Scientist: The target is the SUKH-4 immunity protein.

Target sequence: MSYQLSAVVADVELLREQTAGLDHGVLAALRQDFALLPVTPQLVEELTGELPDFAPGEPEPGRPFHLVLGPALAELLARWSRQGPVAYLEAGFAGGLGHQAAVVWLGGEVTWGPCFDDALDRPRAEWPINSALARLGAEPGSWIDLFAELGLHLERDTAGWLAHGRRGLTADYWDELAEEWESEQSDPDQQPERPGPVGDWGIP

Starting minibinder: SFADWYTPEFEKAALSAAYRILKSDDDEEKKEIFLDFLKEAFDELGALGRKYSELSEKEIERIWENFQYELYLFGEEILRNA

A model of the two together, with the target as the first chain:
């Protein structure tokens, strides 16, 4: 069970305006009025007129990302950022191992990153995605970090985020479903406890 | 790279650990389950081409912090299959 992400995150109204009329501009709701725009080859082609110019696998020297971000998309996201901060995020992990990358634009310029991390030596708050979300103005809450606070854990991959967005699900949909499911269970004490916004398990 | 060490056996071990951690109500048991998973992942399944004994406490903490996202993901998976 892996996690894979390639997405733009920004204010929901900014993304609605910039993706209006796009066939492949599917928006999934996050908390705090953010939205997630899954970056697919089809979206990149629709936005730029070109297929993404890098393949799965080894990144090229001088490129911080593995997947789809190229010069044309980066320039477009910079232009969107005249309306407010815009982040591009990548991640791939399983079993607690993997990588993430992020970059933030505001006012047409890169204001943080690009940053890539596959090391095991940074504090959680300095991870690329958490840093980028902080630069978007995400606020901490009961979850362990901003990644979890905005709900980036709600889907595991692009297909999941596309389905989430096409169904118009809210960021609270699964919490509401969990409450209904628990009230209908004949023996809820036999089910594994779903983790929530409680603290971590304190591994040294 | 991620592609160099990721296997179905590794994924199954991670999922089993996640399920057992979510089912446990004892913080020390959860820690033991996670550390046993790491020993298996590194010593038997070849994660990163390293041995468990080579991991520092800081590295173990970072792996745990990432693994918490997978606990959240697995919690959502339980809901989808209920």
């Amino acid at each position: 069970m892996s996690y894979q992400l390639s997405a733009v995150v920004a204010d929901v109204e900014l993304l609605r305006e910039q993706t209006a009329g796009l066939d492949h501009g599917v928006l999934a709701a996050l908390r705090q009025d953010f939205a997630l725009l899954p970056v697919t080859p089809q979206l990149v082609e629709e936005l730029t007129g070109e297929l993404p110019d890098f393949a799965p696998g080894e990144p090229e020297p001088g490129r911080p990302f593995h997947l789809v971000l190229g010069p044309a998309l980066a320039e477009l996201l910079a232009r969107w950022s005249r309306q407010g901060p815009v982040a591009y995020l990548e991640a791939g992990f399983a079993g607690g191992l993997g990588h993430q990358a992020a970059v933030v634009w505001l006012g047409g310029e890169v204001t943080w990153g690009p940053c890539f991390d596959d090391a095991l030596d940074r504090p959680r708050a300095e991870w690329p995605i958490n840093s980028a979300l902080a630069r978007l103005g995400a606020e901490p809450g009961s979850w362990i970090d901003l990644f979890a606070e905005l709900g980036l854990h709600l889907e595991r991959d692009t297909a999941g985020w596309l389905a989430h967005g096409r169904r118009g699900l809210t960021a609270d949909y699964w919490d509401e479903l969990a409450e209904e499911w628990e009230s209908e269970q004949s023996d809820p004490d036999q089910q594994p406890e779903r983790p929530g916004p409680v603290g971590d398990w304190g591994i040294p | 790279s991620f592609a160099d060490w990721y296997t179905p056996e590794f994924e199954k071990a991670a999922l089993s650990a996640a399920y057992r951690i979510l089912k446990s109500d004892d913080d020390e048991e959860k820690k033991e389950i996670f550390l046993d998973f790491l020993k298996e992942a590194f010593d038997e399944l070849g994660a990163l081409g390293r041995k468990y004994s080579e991991l520092s406490e800081k590295e173990i903490e970072r792996i745990w912090e990432n693994f918490q996202y997978e606990l959240y993901l697995f919690g959502e998976e339980i809901l989808r299959n209920a």

Colleague: Every structure and binding outcome here is computed, and none has been measured.

Scientist: What does N66L do to the binder? Asn66, in its third helix, rests against target Gly96 and Trp127.

Colleague: The mutant comes out ahead in the prediction and becomes the reference. Leu66 keeps both contacts and adds target Phe93 and Leu97. In this setting, a nonpolar side chain probably fits that hydrophobic patch better.

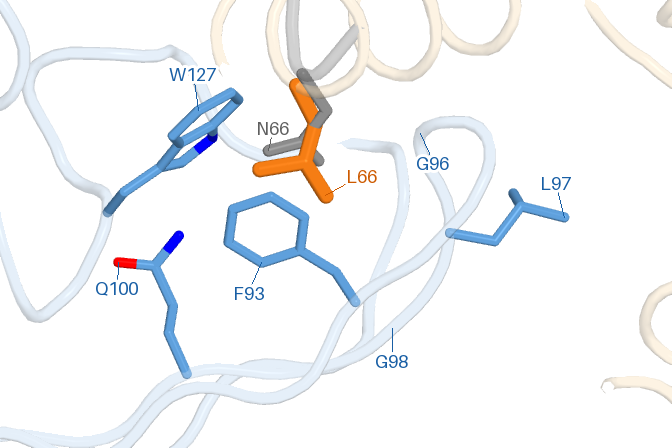
N66L near target Phe93, Gly96, Leu97 and Trp127, with the old side chain gray, the new orange and the target blue. Here and below, any dashes link polar atoms that lie close in one sampled model; a bond that most other predictions lack is treated as absent in the text.

Scientist: And A3D/E61A? Binder Ala3 has no lasting target contact, and Glu61 only grazes target Ile203.

Colleague: The prediction puts it about level, so the reference stays. Ala61 still grazes Ile203, while Asp3 sits near the like charge of target Glu58. Both positions seem peripheral.

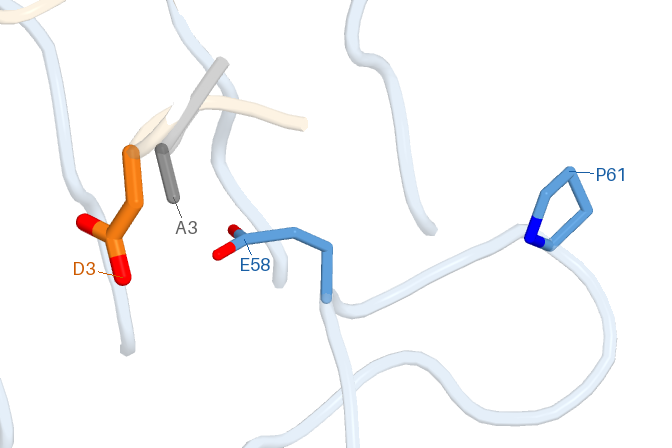
A3D beside target Glu58 and Pro61.

Scientist: What about R50Y/L79E? Binder Arg50, in a loop, brushes target Leu120, and Leu79 lies against target Arg194.

Colleague: It comes out far behind in the prediction. Tyr50 finds no steady partner, and Glu79 leaves Arg194 and only skims target Trp174, Ala178 and Trp181. A charge beside those nonpolar groups may be costly, but the two mutations cannot be separated.

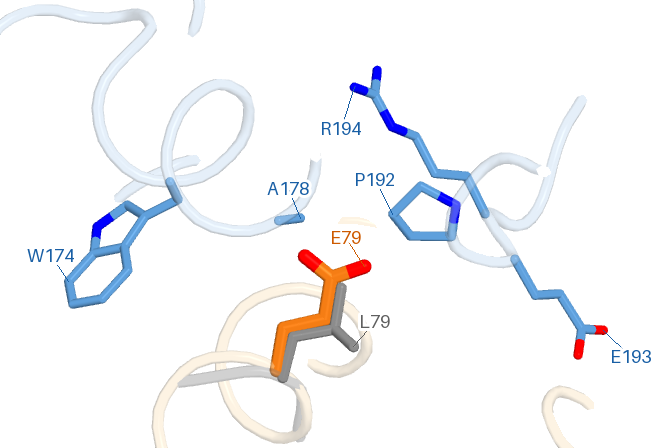
L79E near target Trp174, Ala178 and Arg194.

Scientist: How does E65Q/Q68K fare? Both binder residues hydrogen-bond to target Arg124, Glu65 through its backbone, and Glu65 also touches target Trp127.

Colleague: This pair comes out ahead in the prediction, and both mutations enter the reference. The binder shifts: Lys68 hydrogen-bonds to the backbone of target Trp201, which Gln65 just brushes. Binder Phe2 gains target Gln4 and Gly92, and Glu11 bonds to the backbone of target Ser2, though some contacts with target Leu120 and Pro195 go. The benefit may lie in the new seating as a whole.

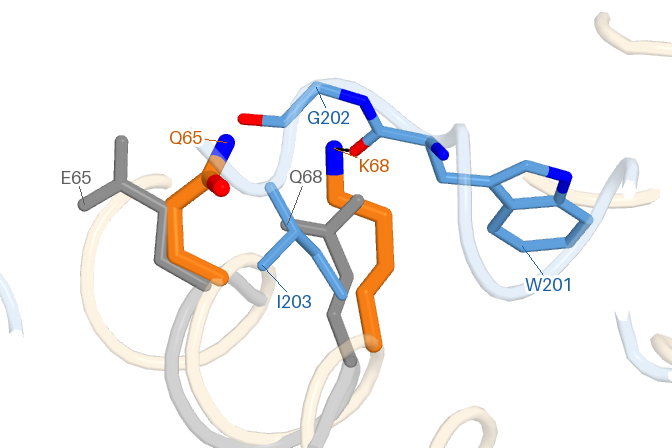
E65Q/Q68K near target Trp201, Gly202 and Ile203, with the old binder laid onto the new pose.

Scientist: Take I63Y/Y69F. Binder Ile63 covers target Gly96 and Leu97. Tyr69 lies against target Arg124, Trp127 and Asp145, hydrogen-bonding to the aspartate.

Colleague: That one falls behind in the prediction. Tyr63 keeps Leu97 but loses Gly96. Phe69 adds target Ile144 and Phe147, yet has no hydroxyl for Asp145. The extra packing may not repay that lost bond, although Tyr63 could also be responsible.

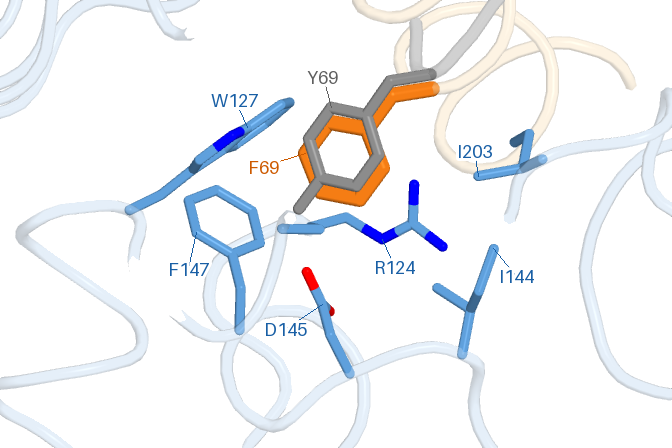
Y69F among target Arg124, Trp127, Ile144, Asp145 and Phe147.

Scientist: What happens with L15Y/Y69R? Binder Leu15, in the first helix, touches target Met1, and Tyr69 has that bond to Asp145.

Colleague: The prediction leaves it far behind, with no reliable placement on the target. Arginine could in principle pair with Asp145, but it gives up the ring and brings positive charge near target Arg124. That is only an inference, and Tyr15 adds bulk too.

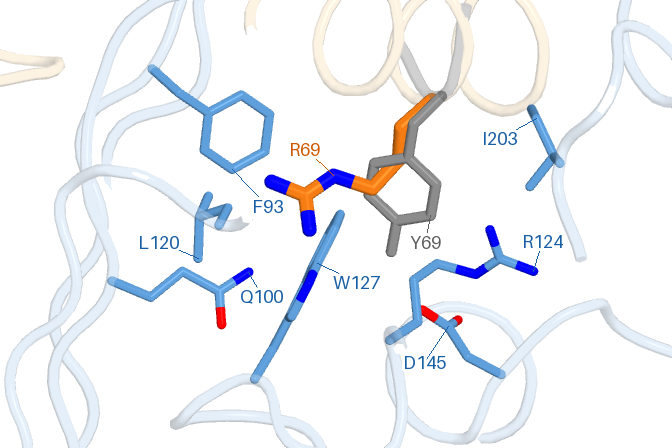
Y69R, laid onto the earlier pose, near target Arg124, Trp127 and Asp145.

Scientist: And K68W/Y69W? Binder Lys68 bonds to the backbone of target Trp201, next to Tyr69 on target Arg124, Trp127 and Asp145.

Colleague: It comes out far behind in the prediction, and its position is uncertain. Adjacent tryptophans may be too bulky here, and they remove both the lysine amine and the tyrosine hydroxyl.

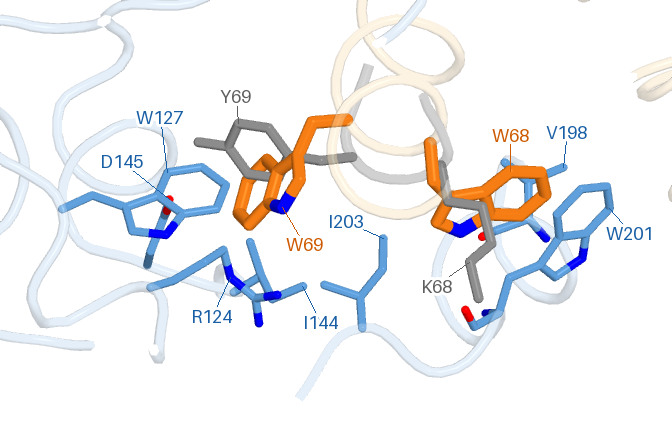
K68W/Y69W, laid onto the earlier pose, near target Trp127, Asp145 and Trp201.

Scientist: What of F67I/E70L? Binder Phe67 rests on target Gly95. Glu70 lies along target Phe93, Ala94 and Gly95, and hydrogen-bonds to the backbone of Gly95 and Gly96.

Colleague: Far behind in the prediction, without a dependable pose. Glycines leave their backbone exposed, and a carboxylate can accept bonds from its amide groups, which leucine cannot. Losing that anchor is a plausible cause, as is losing the flat ring of Phe67.

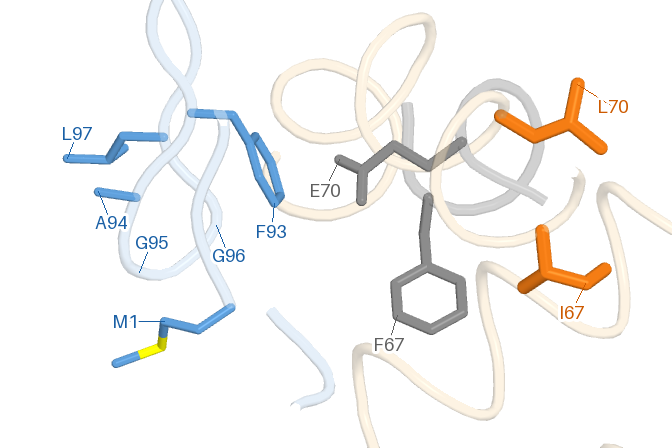
F67I/E70L along target Phe93, Ala94, Gly95 and Gly96.

Scientist: How about E57D alone? Binder Glu57, in the third helix, has no regular contact with the target.

Colleague: It comes out about even in the prediction, and the reference is unchanged. Asp57 keeps the charge and also stays off the target. A salt bridge between binder Glu76 and target Arg194 disappears, with little apparent cost.

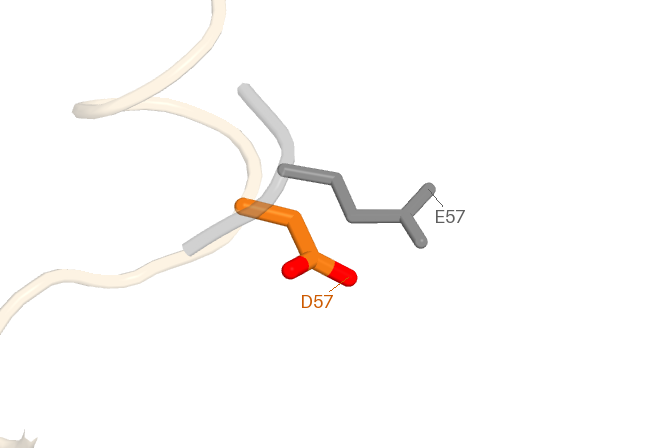
E57D, with no target residue close enough to draw.

Scientist: Consider F2N/E70V/L73I/I78Y. Binder Phe2 lies across target Gln4, Gly92, Phe93 and Ala94, and Glu70 holds the glycine loop. Leu73 meets target Phe147 and His153, and Ile78 meets target Met1.

Colleague: The prediction places this mutant far behind and settles on no clear pose. Asn2 gives up a broad aromatic surface, and the valine side chain cannot hydrogen-bond to the loop. Either could matter, as could the other mutations.

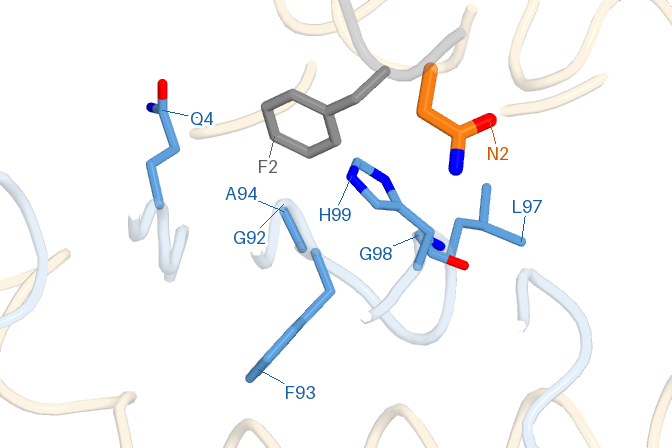
F2N, laid onto the earlier pose, near target Gln4, Gly92, Phe93 and Ala94.

Scientist: And R62Y/E70M/Y72H/L79I? Binder Arg62 bonds to the backbone of target Ala119, and Glu70 to the glycine loop. Tyr72 touches target Trp143 and bonds to the backbone of Ile144. Leu79 now has no steady contact.

Colleague: It also lands far behind in the prediction, with no trustworthy arrangement. Three side chains involved in bonds to the target backbone change together, which may remove too much of what positions the helix.

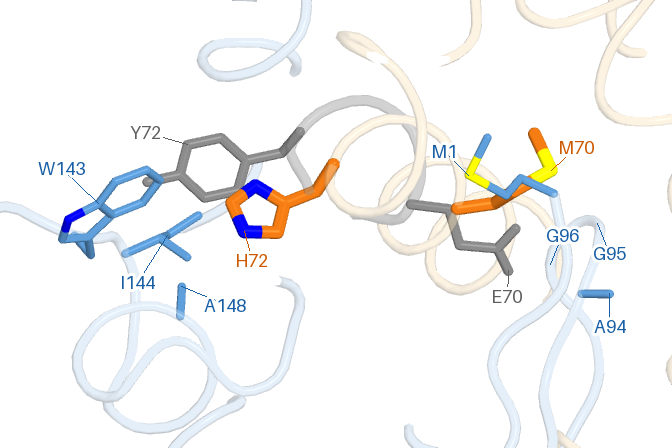
E70M/Y72H, laid onto the earlier pose, near target Gly95, Gly96, Trp143 and Ile144.

Scientist: What does E11L/L22F/K68R/E70M give? Binder Glu11 touches target Met1 and bonds to the Ser2 backbone, and Leu22 grazes target Val198. Lys68 and Glu70 bond to target Trp201 and the glycine loop, respectively.

Colleague: A mutant far behind in the prediction, again without a reliable pose. Arg68 keeps the charge, but both glutamates become nonpolar. Their lost hydrogen bonds are a reasonable suspect, though nothing isolates them.

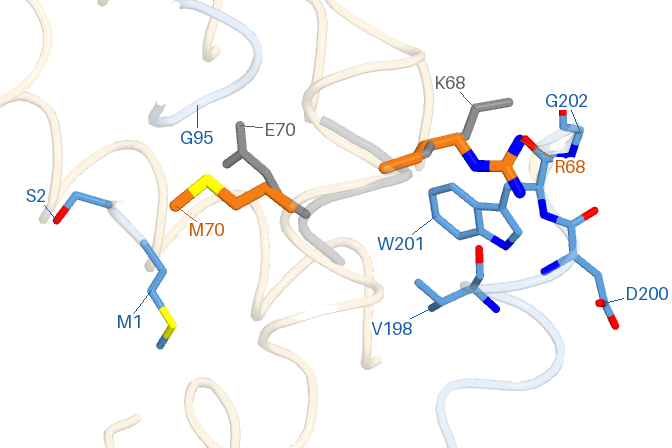
K68R/E70M, laid onto the earlier pose, near target Gly95, Asp200 and Trp201.

Scientist: Then Y6F/F37M/L71F/L79W? Binder Tyr6 bonds to target Ser2 and touches Ala94. Phe37, in the second helix, sits on target Gly95, Leu71 meets target Val198 and Trp201, and Leu79 has no steady partner.

Colleague: In the prediction it trails far behind, and its placement is unresolved. The lost ring at 37 or the extra bulk at 71 and 79 might spoil the fit, but there are no dependable contacts to explain it.

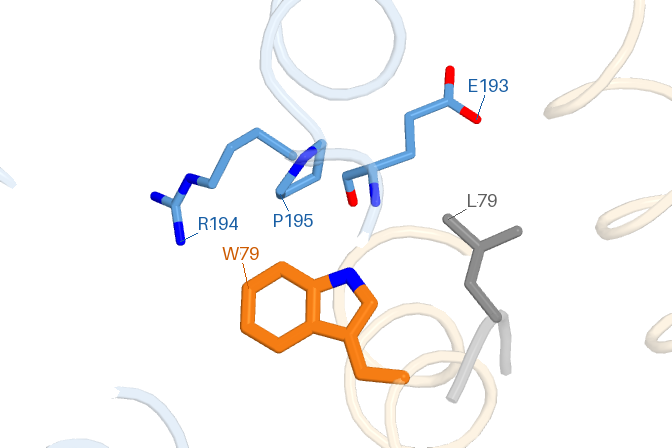
L79W, laid onto the earlier pose, near target Glu193, Arg194 and Pro195.

Scientist: How does L73N/E76D compare? Binder Leu73 lies against target Phe147 and His153, and Glu76 forms a salt bridge with target Arg194.

Colleague: It comes out behind in the prediction. Asn73 keeps the same neighbors, while the shorter Asp76 loses the bridge and just brushes target Pro195. That bridge also vanished with E57D at little cost, so I lean toward the polar amide suiting those rings less well than leucine.

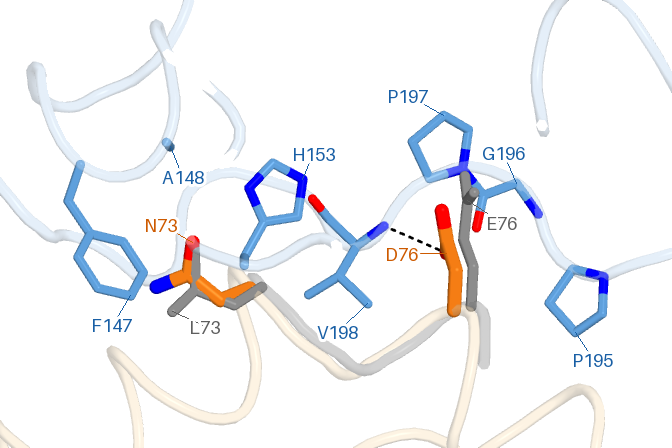
L73N/E76D near target Phe147, His153 and Pro195.

Scientist: What about Y6H/A14M/S24N/L66N? Binder Tyr6 bonds to target Ser2 and touches Ala94, Ala14 skims target Met1 and Gly95, and Ser24 has no steady contact. Leu66 meets target Gly96, Leu97, Leu120 and Trp127.

Colleague: This mutant comes out ahead in the prediction and becomes the reference, with all four mutations. His6 touches Ser2 without the hydrogen bond, while binder Glu11 gains one to that serine. Met14 spreads over target Met1, Ser2, Ala94 and Gly95, and Asn24 stays off the target. The restored Asn66 touches Gly96 and Trp127 and now bonds to the Leu120 backbone.

Methionine may fill space that alanine left empty, and the shifted pose may give asparagine a partner it originally lacked. No single mutation can take the credit.

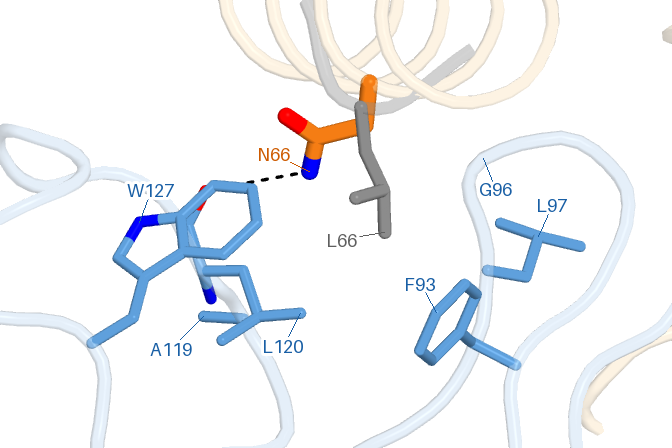
L66N near target Gly96, Leu97, Leu120 and Trp127.

Scientist: And E70Y/F74Y? Binder Glu70 still bonds to the backbone of target Gly95 and Gly96, and Phe74 sits among target Met1, Tyr3, His153 and Arg156.

Colleague: It comes out far behind in the prediction. Tyr70 bonds to the Met1 backbone instead of the glycines. Tyr74 bonds to the His153 backbone but loses Met1 and Tyr3. The new bonds apparently cannot make up for the lost loop anchor and packing.

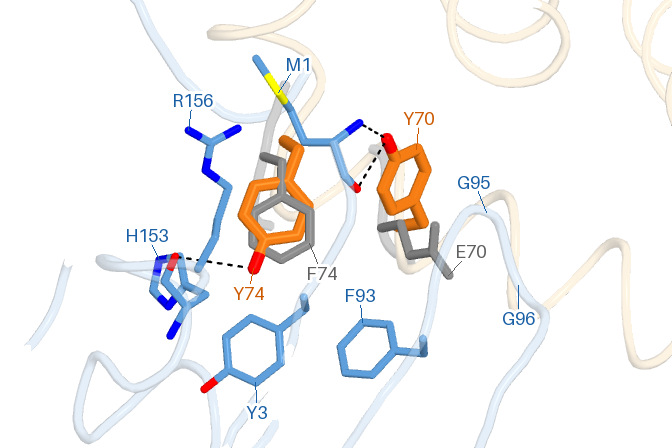
E70Y/F74Y near target Met1, Tyr3, Gly95, Gly96, His153 and Arg156.

Scientist: Which design is best overall?

Colleague: The one carrying Y6H/A14M/S24N/E65Q/Q68K, with position 66 back to asparagine. It comes out far ahead of the start in the prediction, with a confidently modelled interface.

Final sequence: SFADWHTPEFEKAMLSAAYRILKNDDDEEKKEIFLDFLKEAFDELGALGRKYSELSEKEIERIWQNFKYELYLFGEEILRNA

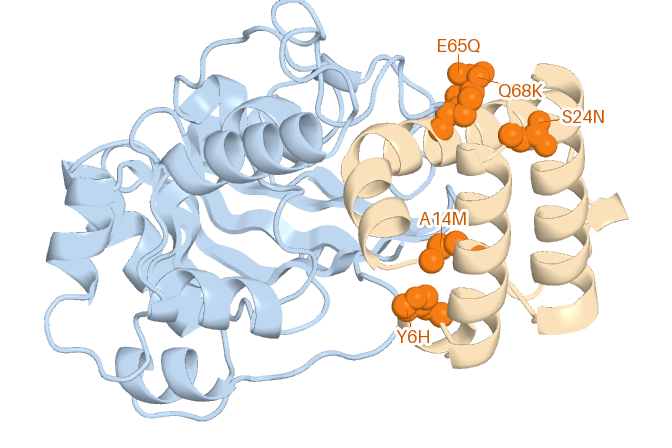
The final complex, with the target pale blue, the binder pale orange and side chains that differ from the start as orange spheres.

Scientist: So what does this target want from a binder?

Colleague: The predictions favor a helix that reaches its exposed backbone. Binder Glu70 offers a carboxylate to target Gly95 and Gly96, while Arg62, Asn66 and Tyr72 bond to the backbone of target Ala119, Leu120 and Ile144. Binder Tyr69 supplies a ring for target Trp127 and a hydroxyl for Asp145. Lys68 lies against target Trp201, and Glu77 pairs with target Arg156.

Around these, they favor nonpolar packing: binder Phe2 on target Phe93, Met14 and Phe74 at the target's amino terminus, Phe37, Ile63 and Phe67 over the glycine loop, and Leu73 against target Phe147. Position 66 can take leucine or asparagine, depending on context.

They argue against replacing Glu70 with nonpolar or aromatic residues, swapping out Tyr69, crowding positions 68 and 69, or making position 73 polar. Each of those changes came with other mutations, so these cautions remain inferences.